The target is a YmaF family protein from Bacillota.

Target sequence: MQKKRLAGKKRTGSSRQRHVHEFQGSTRLAEEGADRHNHRFAGVTGQAIRSGNSHVHEINLENTDFLDHFHNLKKIRTGPAIPVGNGKHVHFVTGRTTLNDGHTHQFRFATLIESPLT

Starting minibinder sequence: DRERLRERLRRIAFRVARERASEEDGRDGRQAVLQATVRFRFDGRIYDPWITEVAQFDGDRARLLAAMIDVFRDGREIEQFIFSYDEFRRLQ

Predicted structure:
């Protein structure tokens, strides 16, 4: 039996809530000496999540690139929408990877717009 | 002071975008995310910001759309500046 989803909750259908963003980036360097390295990554965000008068997205990435180890981006929340003209927006993202191989990496990146060609 | 630092950082962001435009020649309408570090001296102190910016390229020209600049001193982040499209429009 379908739950009574209309009781106490309104259906939302704004265009912001039905979009995702591509992203690509690299972590900061970690470790020292010959072990100093970083990782590249790319992916697509989850759907928009309402946050105050704006929205954010969640990022879950199973792995970065690697030679002998990798890290995840786990339940990373983006910053709010940042307008970039023509009704488009991006999100800045800061955070830290999962702990793997005894260390983590910080990262700073931005998503692409929700429609990269227009 | 902080406002003077912000203005210096904004100008550095433009320089980063402009310098990268030649590398993106021929990418009409394509957006890109640029990352850079730029070590500079300001009011007798050395800063090493990490710049993340979104730009749109049209031939050899770049329009800077937004930037996040994380300012580090002695390996610690001391402040973050966010610049929106409207803030860059006034300078372009």
């Amino acid at each position: 039996m379908q739950k009574k989803r209309l009781a106490g909750k309104k259906r939302t259908g704004s265009s912001r809530q039905r979009h995702v963003h591509e992203f690509q980036g690299s972590t900061r360097l970690a470790e020292e000496g010959a072990d100093r390295h970083n990782h590249r990554f790319a992916g697509v965000t989850g759907q928009a999540i309402r946050s105050g008068n704006s929205h954010v997205h969640e990022i879950n990435l199973e792995n970065t690139d690697f030679l002998d180890h990798f890290h995840n981006l786990k339940k990373i929340r983006t910053g709010p929408a940042i307008p970039v003209g023509n009704g488009k927006h991006v999100h800045f993202v800061t955070g830290r990877t999962t702990l793997n191989d005894g260390h983590t990496h910080q990262f700073r990146f931005a998503t692409l717009i929700e429609s990269p060609l227009t | 002071d902080r406002e003077r630092l912000r203005e210096r950082l904004r100008r550095i962001a433009f320089r980063v975008a402009r310098e990268r435009a030649s590398e993106e020649d021929g990418r009409d309408g394509r957006q890109a995310v640029l990352q850079a570090t730029v070590r500079f001296r300001f009011d007798g102190r050395i800063y090493d910001p990490w710049i993340t910016e979104v730009a749109q390229f049209d031939g050899d020209r770049a329009r800077l759309l937004a930037a996040m600049i994380d300012v580090f001193r002695d390996g610690r982040e001391i402040e973050q500046f966010i610049f929106s499209y409207d803030e860059f429009r006034r300078l372009q």

All structures and outcomes described here are computed predictions for the binding interface, not measurements.

In step 1, the binder with Q31N is predicted to roughly match the starting design. Q31 lies in a binder loop and rests against the target's I113. Asparagine keeps the amide but is a carbon shorter, and it only grazes the target's L112 and I113. Loosening this contact seems to cost little. The starting design remains the incumbent, the best design so far, on which the next step builds.

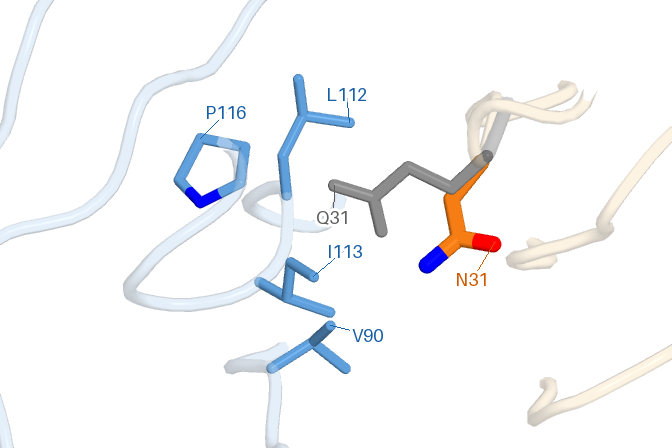
Q31N near target V90, L112, I113 and P116, with the old side chain in gray, the new one in orange and target residues in blue. These views use one predicted model apiece and draw its polar contacts as dashes; the text goes by what most predictions agree on, which may be fewer bonds.

Step 2 tries M68I and gives a large loss in predicted affinity. From binder strand 5, M68 lies against the target's F92, T94 and R108. With isoleucine there, the binder can no longer be placed reliably on the target. A side chain that branches next to the backbone may lack the reach and flexibility of methionine. M68 stays.

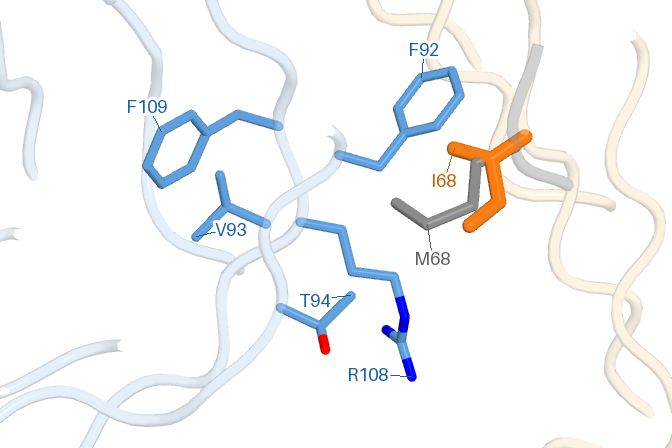
M68I with target F92, T94 and R108.

Introduced together in step 3, A67F and F72I are a major setback for predicted binding. Both sit on binder strand 5, where A67 skims the target's F92 and F72 leans on the target's R28. The variant has no dependable docked arrangement. Added bulk at 67 or loss of the ring at 72 could be responsible, and neither substitution is kept.

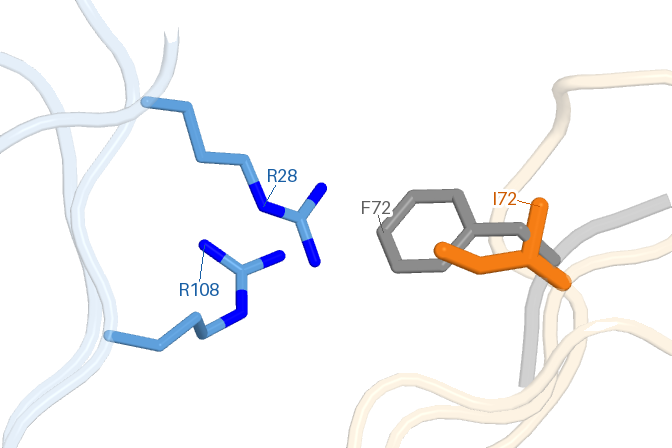
F72I beside target R28 and R108.

In the model for step 4, E77Y with Y85K appears to leave the binder worse at binding the target. E77, on binder strand 6, forms a salt bridge with the target's R108, whereas tyrosine finds no lasting contact. Y85, on binder helix 2, covers the target's V84 and G85, while lysine retains only V84. Binder F72 also parts from target R28. The lost charge pair is a plausible cause, though it is not isolated here. The incumbent stands.

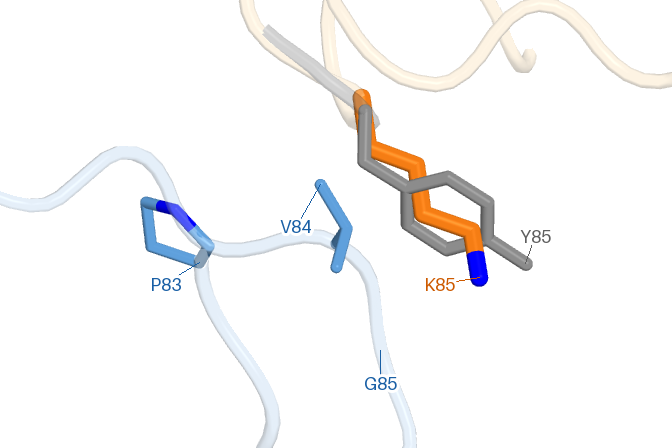
Y85K with target P83, V84 and G85.

In step 5, the binder with T52I is predicted to outbind the incumbent. T52, on binder strand 4, meets the target's F92 and F109. Isoleucine keeps these contacts and extends to the target's R108 and A110. It has threonine's strand-friendly branching but is larger and fully nonpolar, which probably suits the aromatic rings better.

Nearby, binder W50 gains contact with the target's Q106 and F107. Binder Q35 moves its hydrogen bond from the backbone of target R108 to target S26, and binder F72 leaves target R28. T52I is carried forward.

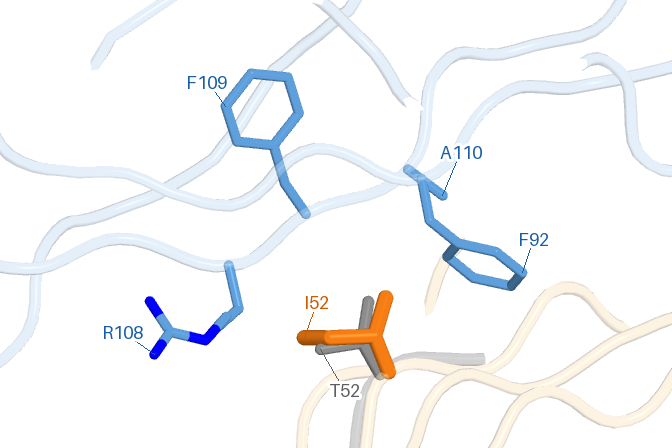
T52I among target F92, R108, F109 and A110.

Step 6 pairs I52L with M68Q and gives a loss in predicted affinity. Leucine still meets the target's F92, R108 and F109 but misses A110. Glutamine at 68 keeps the target's F92 while giving up T94 and R108. The recently gained contacts of binder Q35 and W50 disappear, and new ones with the target's L112 and I82 do not make up the difference. Altered shape at 52 and added polarity at 68 may both contribute. The pair is dropped.

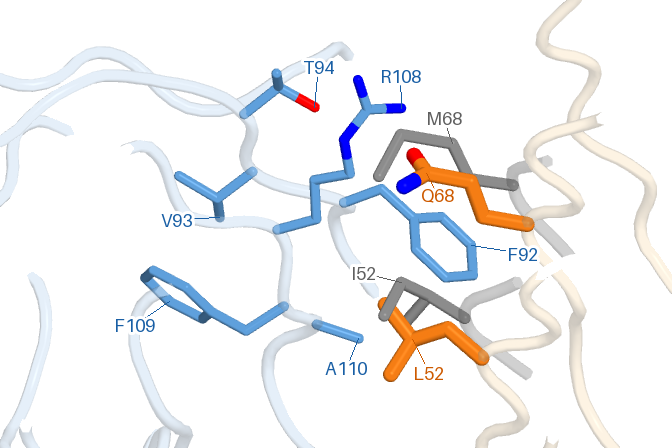
I52L and M68Q with target F92, T94, R108, F109 and A110.

Introduced in step 7, A17M and Q35D are an improvement for predicted binding. Position 17, on binder helix 1, has no persistent contact with the target as either residue. On binder strand 1, Q35D gives up the hydrogen bond to target S26 and only brushes target R108, although a negative charge may be welcome near that arginine. Farther off, binder I82 now meets the target's own I82, and binder Y85 forms a backbone-to-backbone hydrogen bond with target P83. Neither substitution can be credited alone, and both join the incumbent.

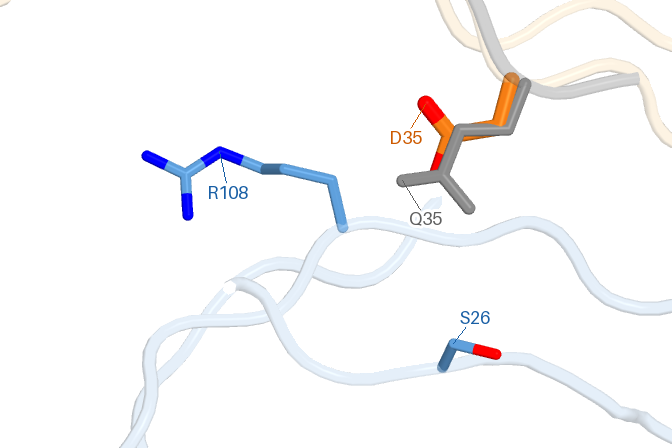
Q35D near target S26 and R108.

In the model for step 8, D35I with A66Y appears to leave the binder far worse at binding the target. A66, on binder strand 5, sits against the target's F92, where there may be no room for a tyrosine ring. D35I meanwhile removes the negative charge near the target's R108. No reliable complex emerges to distinguish these explanations, and both substitutions are discarded.

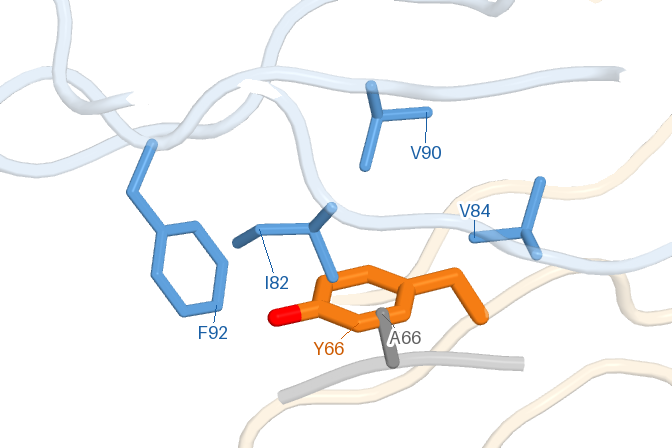
A66Y among target I82, V84, V90 and F92.

In step 9, the binder with W50A is predicted to underperform the incumbent by a wide margin. From binder strand 4, tryptophan spreads across the target's R28, Q106, F107 and R108, and alanine holds on to none of them. Binder Y85 also loses its contacts, with binder S84 and D86 meeting the target's P83 to G85 stretch instead. The broad indole ring, well suited to lying against arginines, likely helps seat the whole binder. W50 stays.

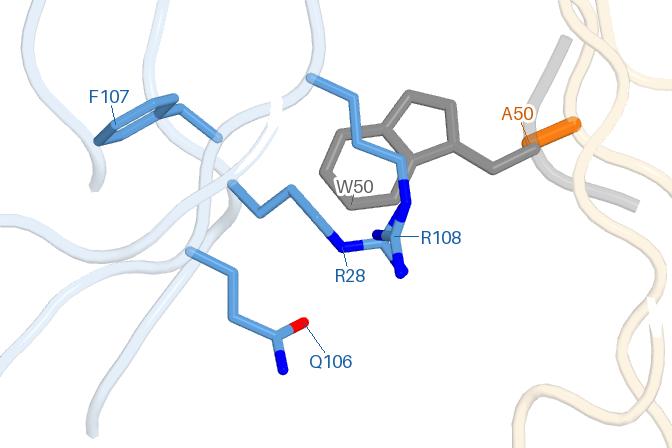
W50A with target R28, Q106, F107 and R108.

Step 10 combines I52K and Y85I and gives a large loss in predicted affinity. I52K puts a positive charge against the target's F92 and F109, next to the like-charged R108. Y85I removes the ring that covers the target's V84 and G85. The model finds no convincing placement for this binder. Burying lysine is probably costly, though its share cannot be separated, and the incumbent is unchanged.

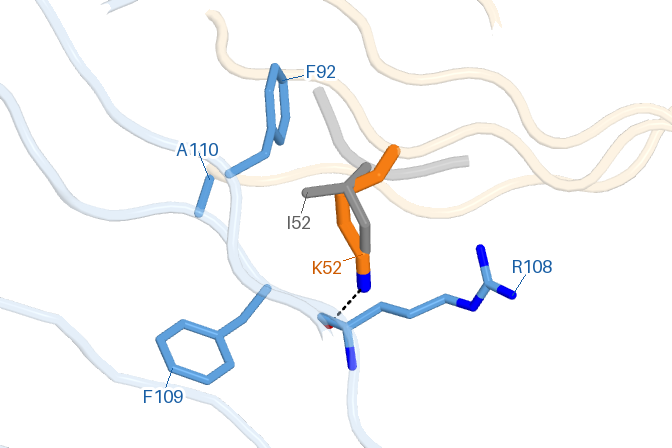
I52K among target F92, R108, F109 and A110.

Introduced in step 11, L65V and E77H are a severe setback for predicted binding. On binder strand 5, valine at 65 preserves leucine's contact with the target's V84. Histidine at 77, mostly uncharged at neutral pH, loses the salt bridge to the target's R108, and binder W50 slips off the target's Q106 and F107. The contacts point more toward position 77, without clearing L65V. Neither is kept.

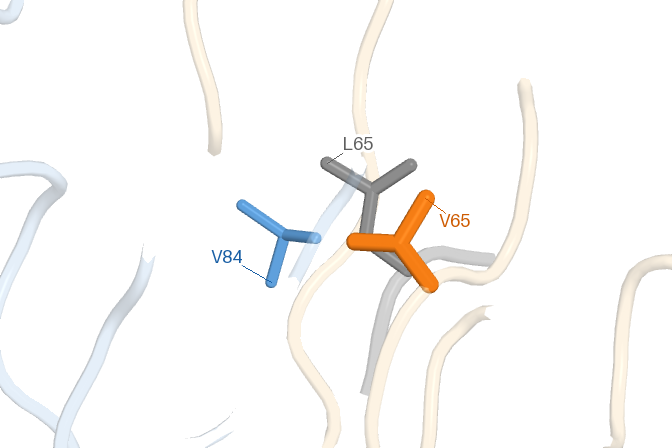
L65V beside target V84.

In the model for step 12, T37I with E77L appears to leave the binder much worse at binding the target. Position 37, in a binder loop, has no stable target contact before or after. Leucine at 77 cannot pair with the charge of the target's R108 and loses touch with it. Binder W50 again leaves target Q106 and F107, and binder V54 leaves target F92. The missing glutamate is the likelier cause, and the pair is dropped.

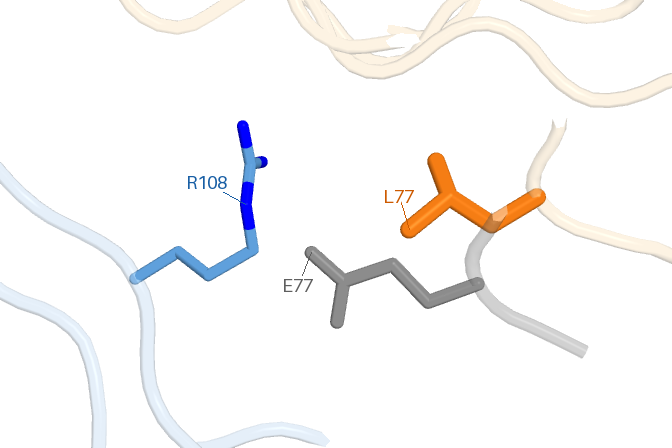
E77L beside target R108.

In step 13, the binder with I52R and F83V is predicted to fall far short of the incumbent. F83, on binder strand 6, has only a glancing contact with the target's I82, whereas I52 nestles among the target's F92, R108 and F109. As with the variant containing I52K, no trustworthy bound arrangement results. This suggests that position 52 tolerates a long, positive side chain poorly, although both tests include a second substitution. The incumbent stands.

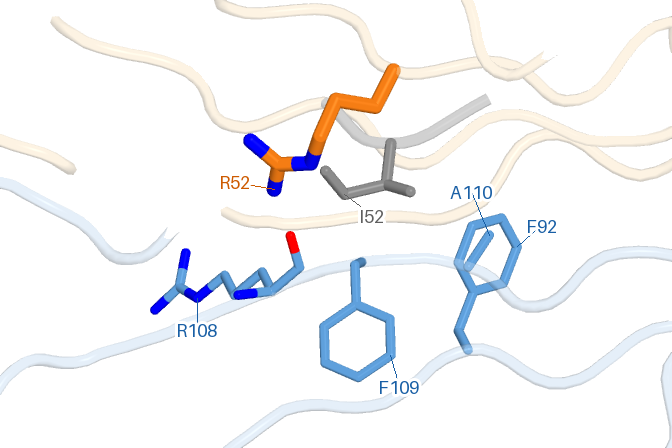
I52R among target F92, R108, F109 and A110.

Step 14 tries D35Q with A67F and gives a large loss in predicted affinity. The restored glutamine hydrogen-bonds to the target's S26, and phenylalanine at 67 merely skims the target's F92, as alanine does. Binder Q80 gains a hydrogen bond to target T94, but binder M68 loses T94, and binder Y85 loses its backbone bond to target P83. A67F, also present in step 3, may disturb the neighboring M68, while losing aspartate may undo part of step 7. Both substitutions are discarded.

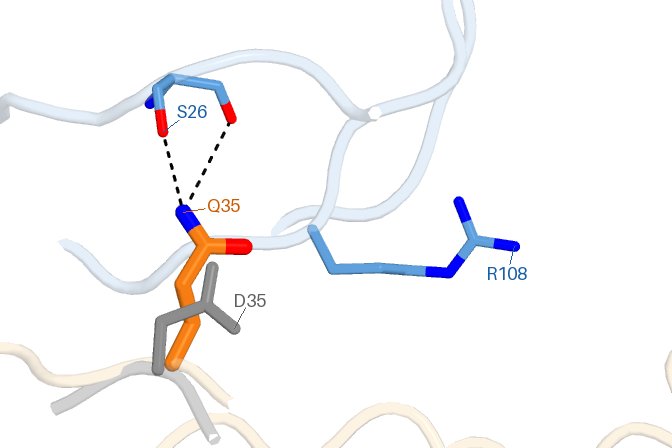
D35Q near target S26 and R108.

Introduced alone in step 15, D70L is a major setback for predicted binding. D70, on binder strand 5, both lies against the target's R108 and forms a salt bridge with it. Leucine keeps the touch but loses the charge pairing, and binder W50 comes away from the target's Q106 and F107. This is the most direct sign that nonpolar contact cannot replace an acidic partner for this arginine. D70 stays.

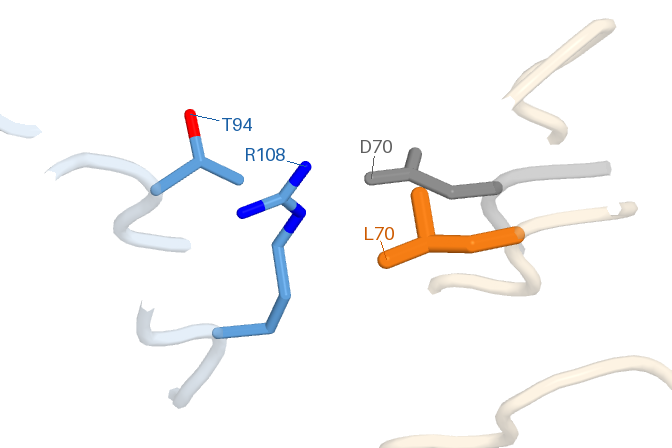
D70L with target T94 and R108.

In the model for step 16, M68V with E77L appears to leave the binder far worse at binding the target. Valine is probably too short to span the target's F92, T94 and R108 as methionine does, and leucine removes the acid that pairs with R108. The binder cannot be docked with confidence. Since the E77L variant in step 12 still docks and M68I does not, the short, branched residue at 68 likely adds to the damage. Neither is kept.

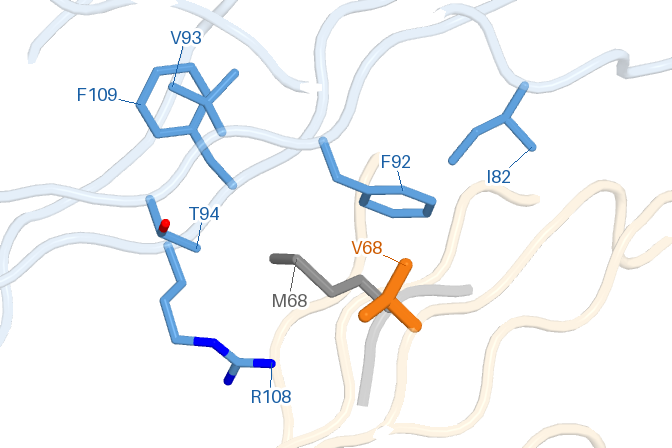
M68V with target F92, T94 and R108.

In step 17, the binder with E77I and Y85L is predicted to underperform the incumbent badly. Isoleucine reduces the salt bridge with the target's R108 to a faint touch. Leucine at 85 holds the target's V84 but loses G85 and the backbone hydrogen bond to P83. Binder W50 also loses target Q106 and F107. A new salt bridge from binder D35 to target R28 is apparently too little to compensate, and the pair is dropped.

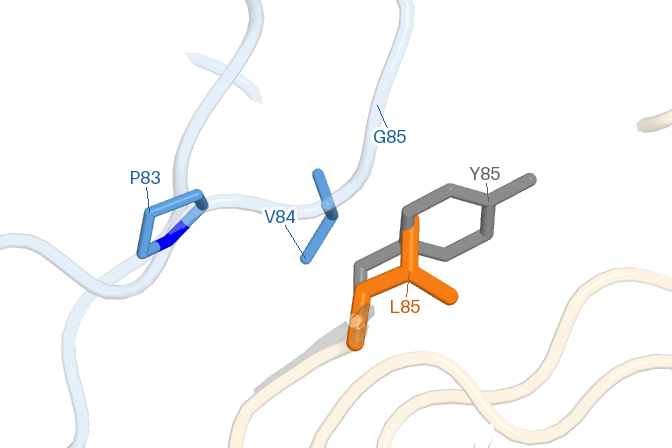
Y85L with target P83, V84 and G85.

Step 18 combines A32K and R63I and gives a gain in predicted affinity. Neither position 32, on binder strand 1, nor position 63, on binder strand 5, has a sustained target contact before or after. New salt bridges appear elsewhere, from binder R30 to target E22 and from binder D35 to target R28. The effect may be indirect, but the contacts do not show how it arises or which substitution matters. Both are carried forward.

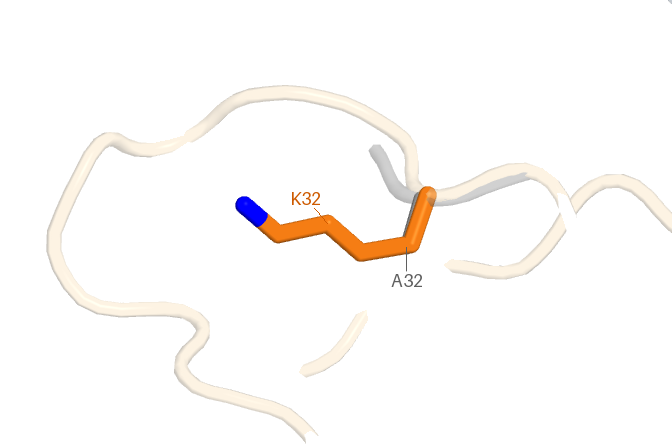
A32K on the binder, with no target residue close enough to be drawn.

The best design overall carries A17M, A32K, Q35D, T52I and R63I. It is predicted to bind far better than the starting design, and its interface is modelled with confidence.

Final sequence: DRERLRERLRRIAFRVMRERASEEDGRDGRQKVLDATVRFRFDGRIYDPWIIEVAQFDGDRAILLAAMIDVFRDGREIEQFIFSYDEFRRLQ

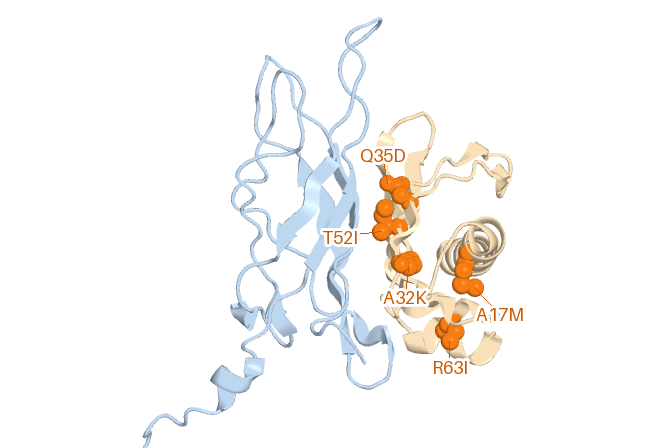
The whole final complex, with the target in pale blue, the binder in pale orange and side chains that differ from the start as orange spheres.

The predictions favor a binder that lays a close-fitting nonpolar face over the target's V90, F92 and F109. That means isoleucine at binder position 52 and a long, flexible methionine at 68, supported by V54, I82 and a small residue at 66. Around the target's R108, they favor tryptophan at binder position 50 and acidic side chains at 70 and 77. Toward the edges, binder L65 and Y85 cover the target's P83 to G85 stretch, and binder R30 and D35 pair with the target's E22 and R28, though none of these is tested alone. Binder position 31 tolerates a shorter amide.

The clearest things to avoid are cutting back W50, making D70 nonpolar and placing a branched residue at 68. Paired substitutions also argue against removing the acid at 77 or the ring at 85, putting a positive charge at 52, and adding aromatic bulk at 66 or 67.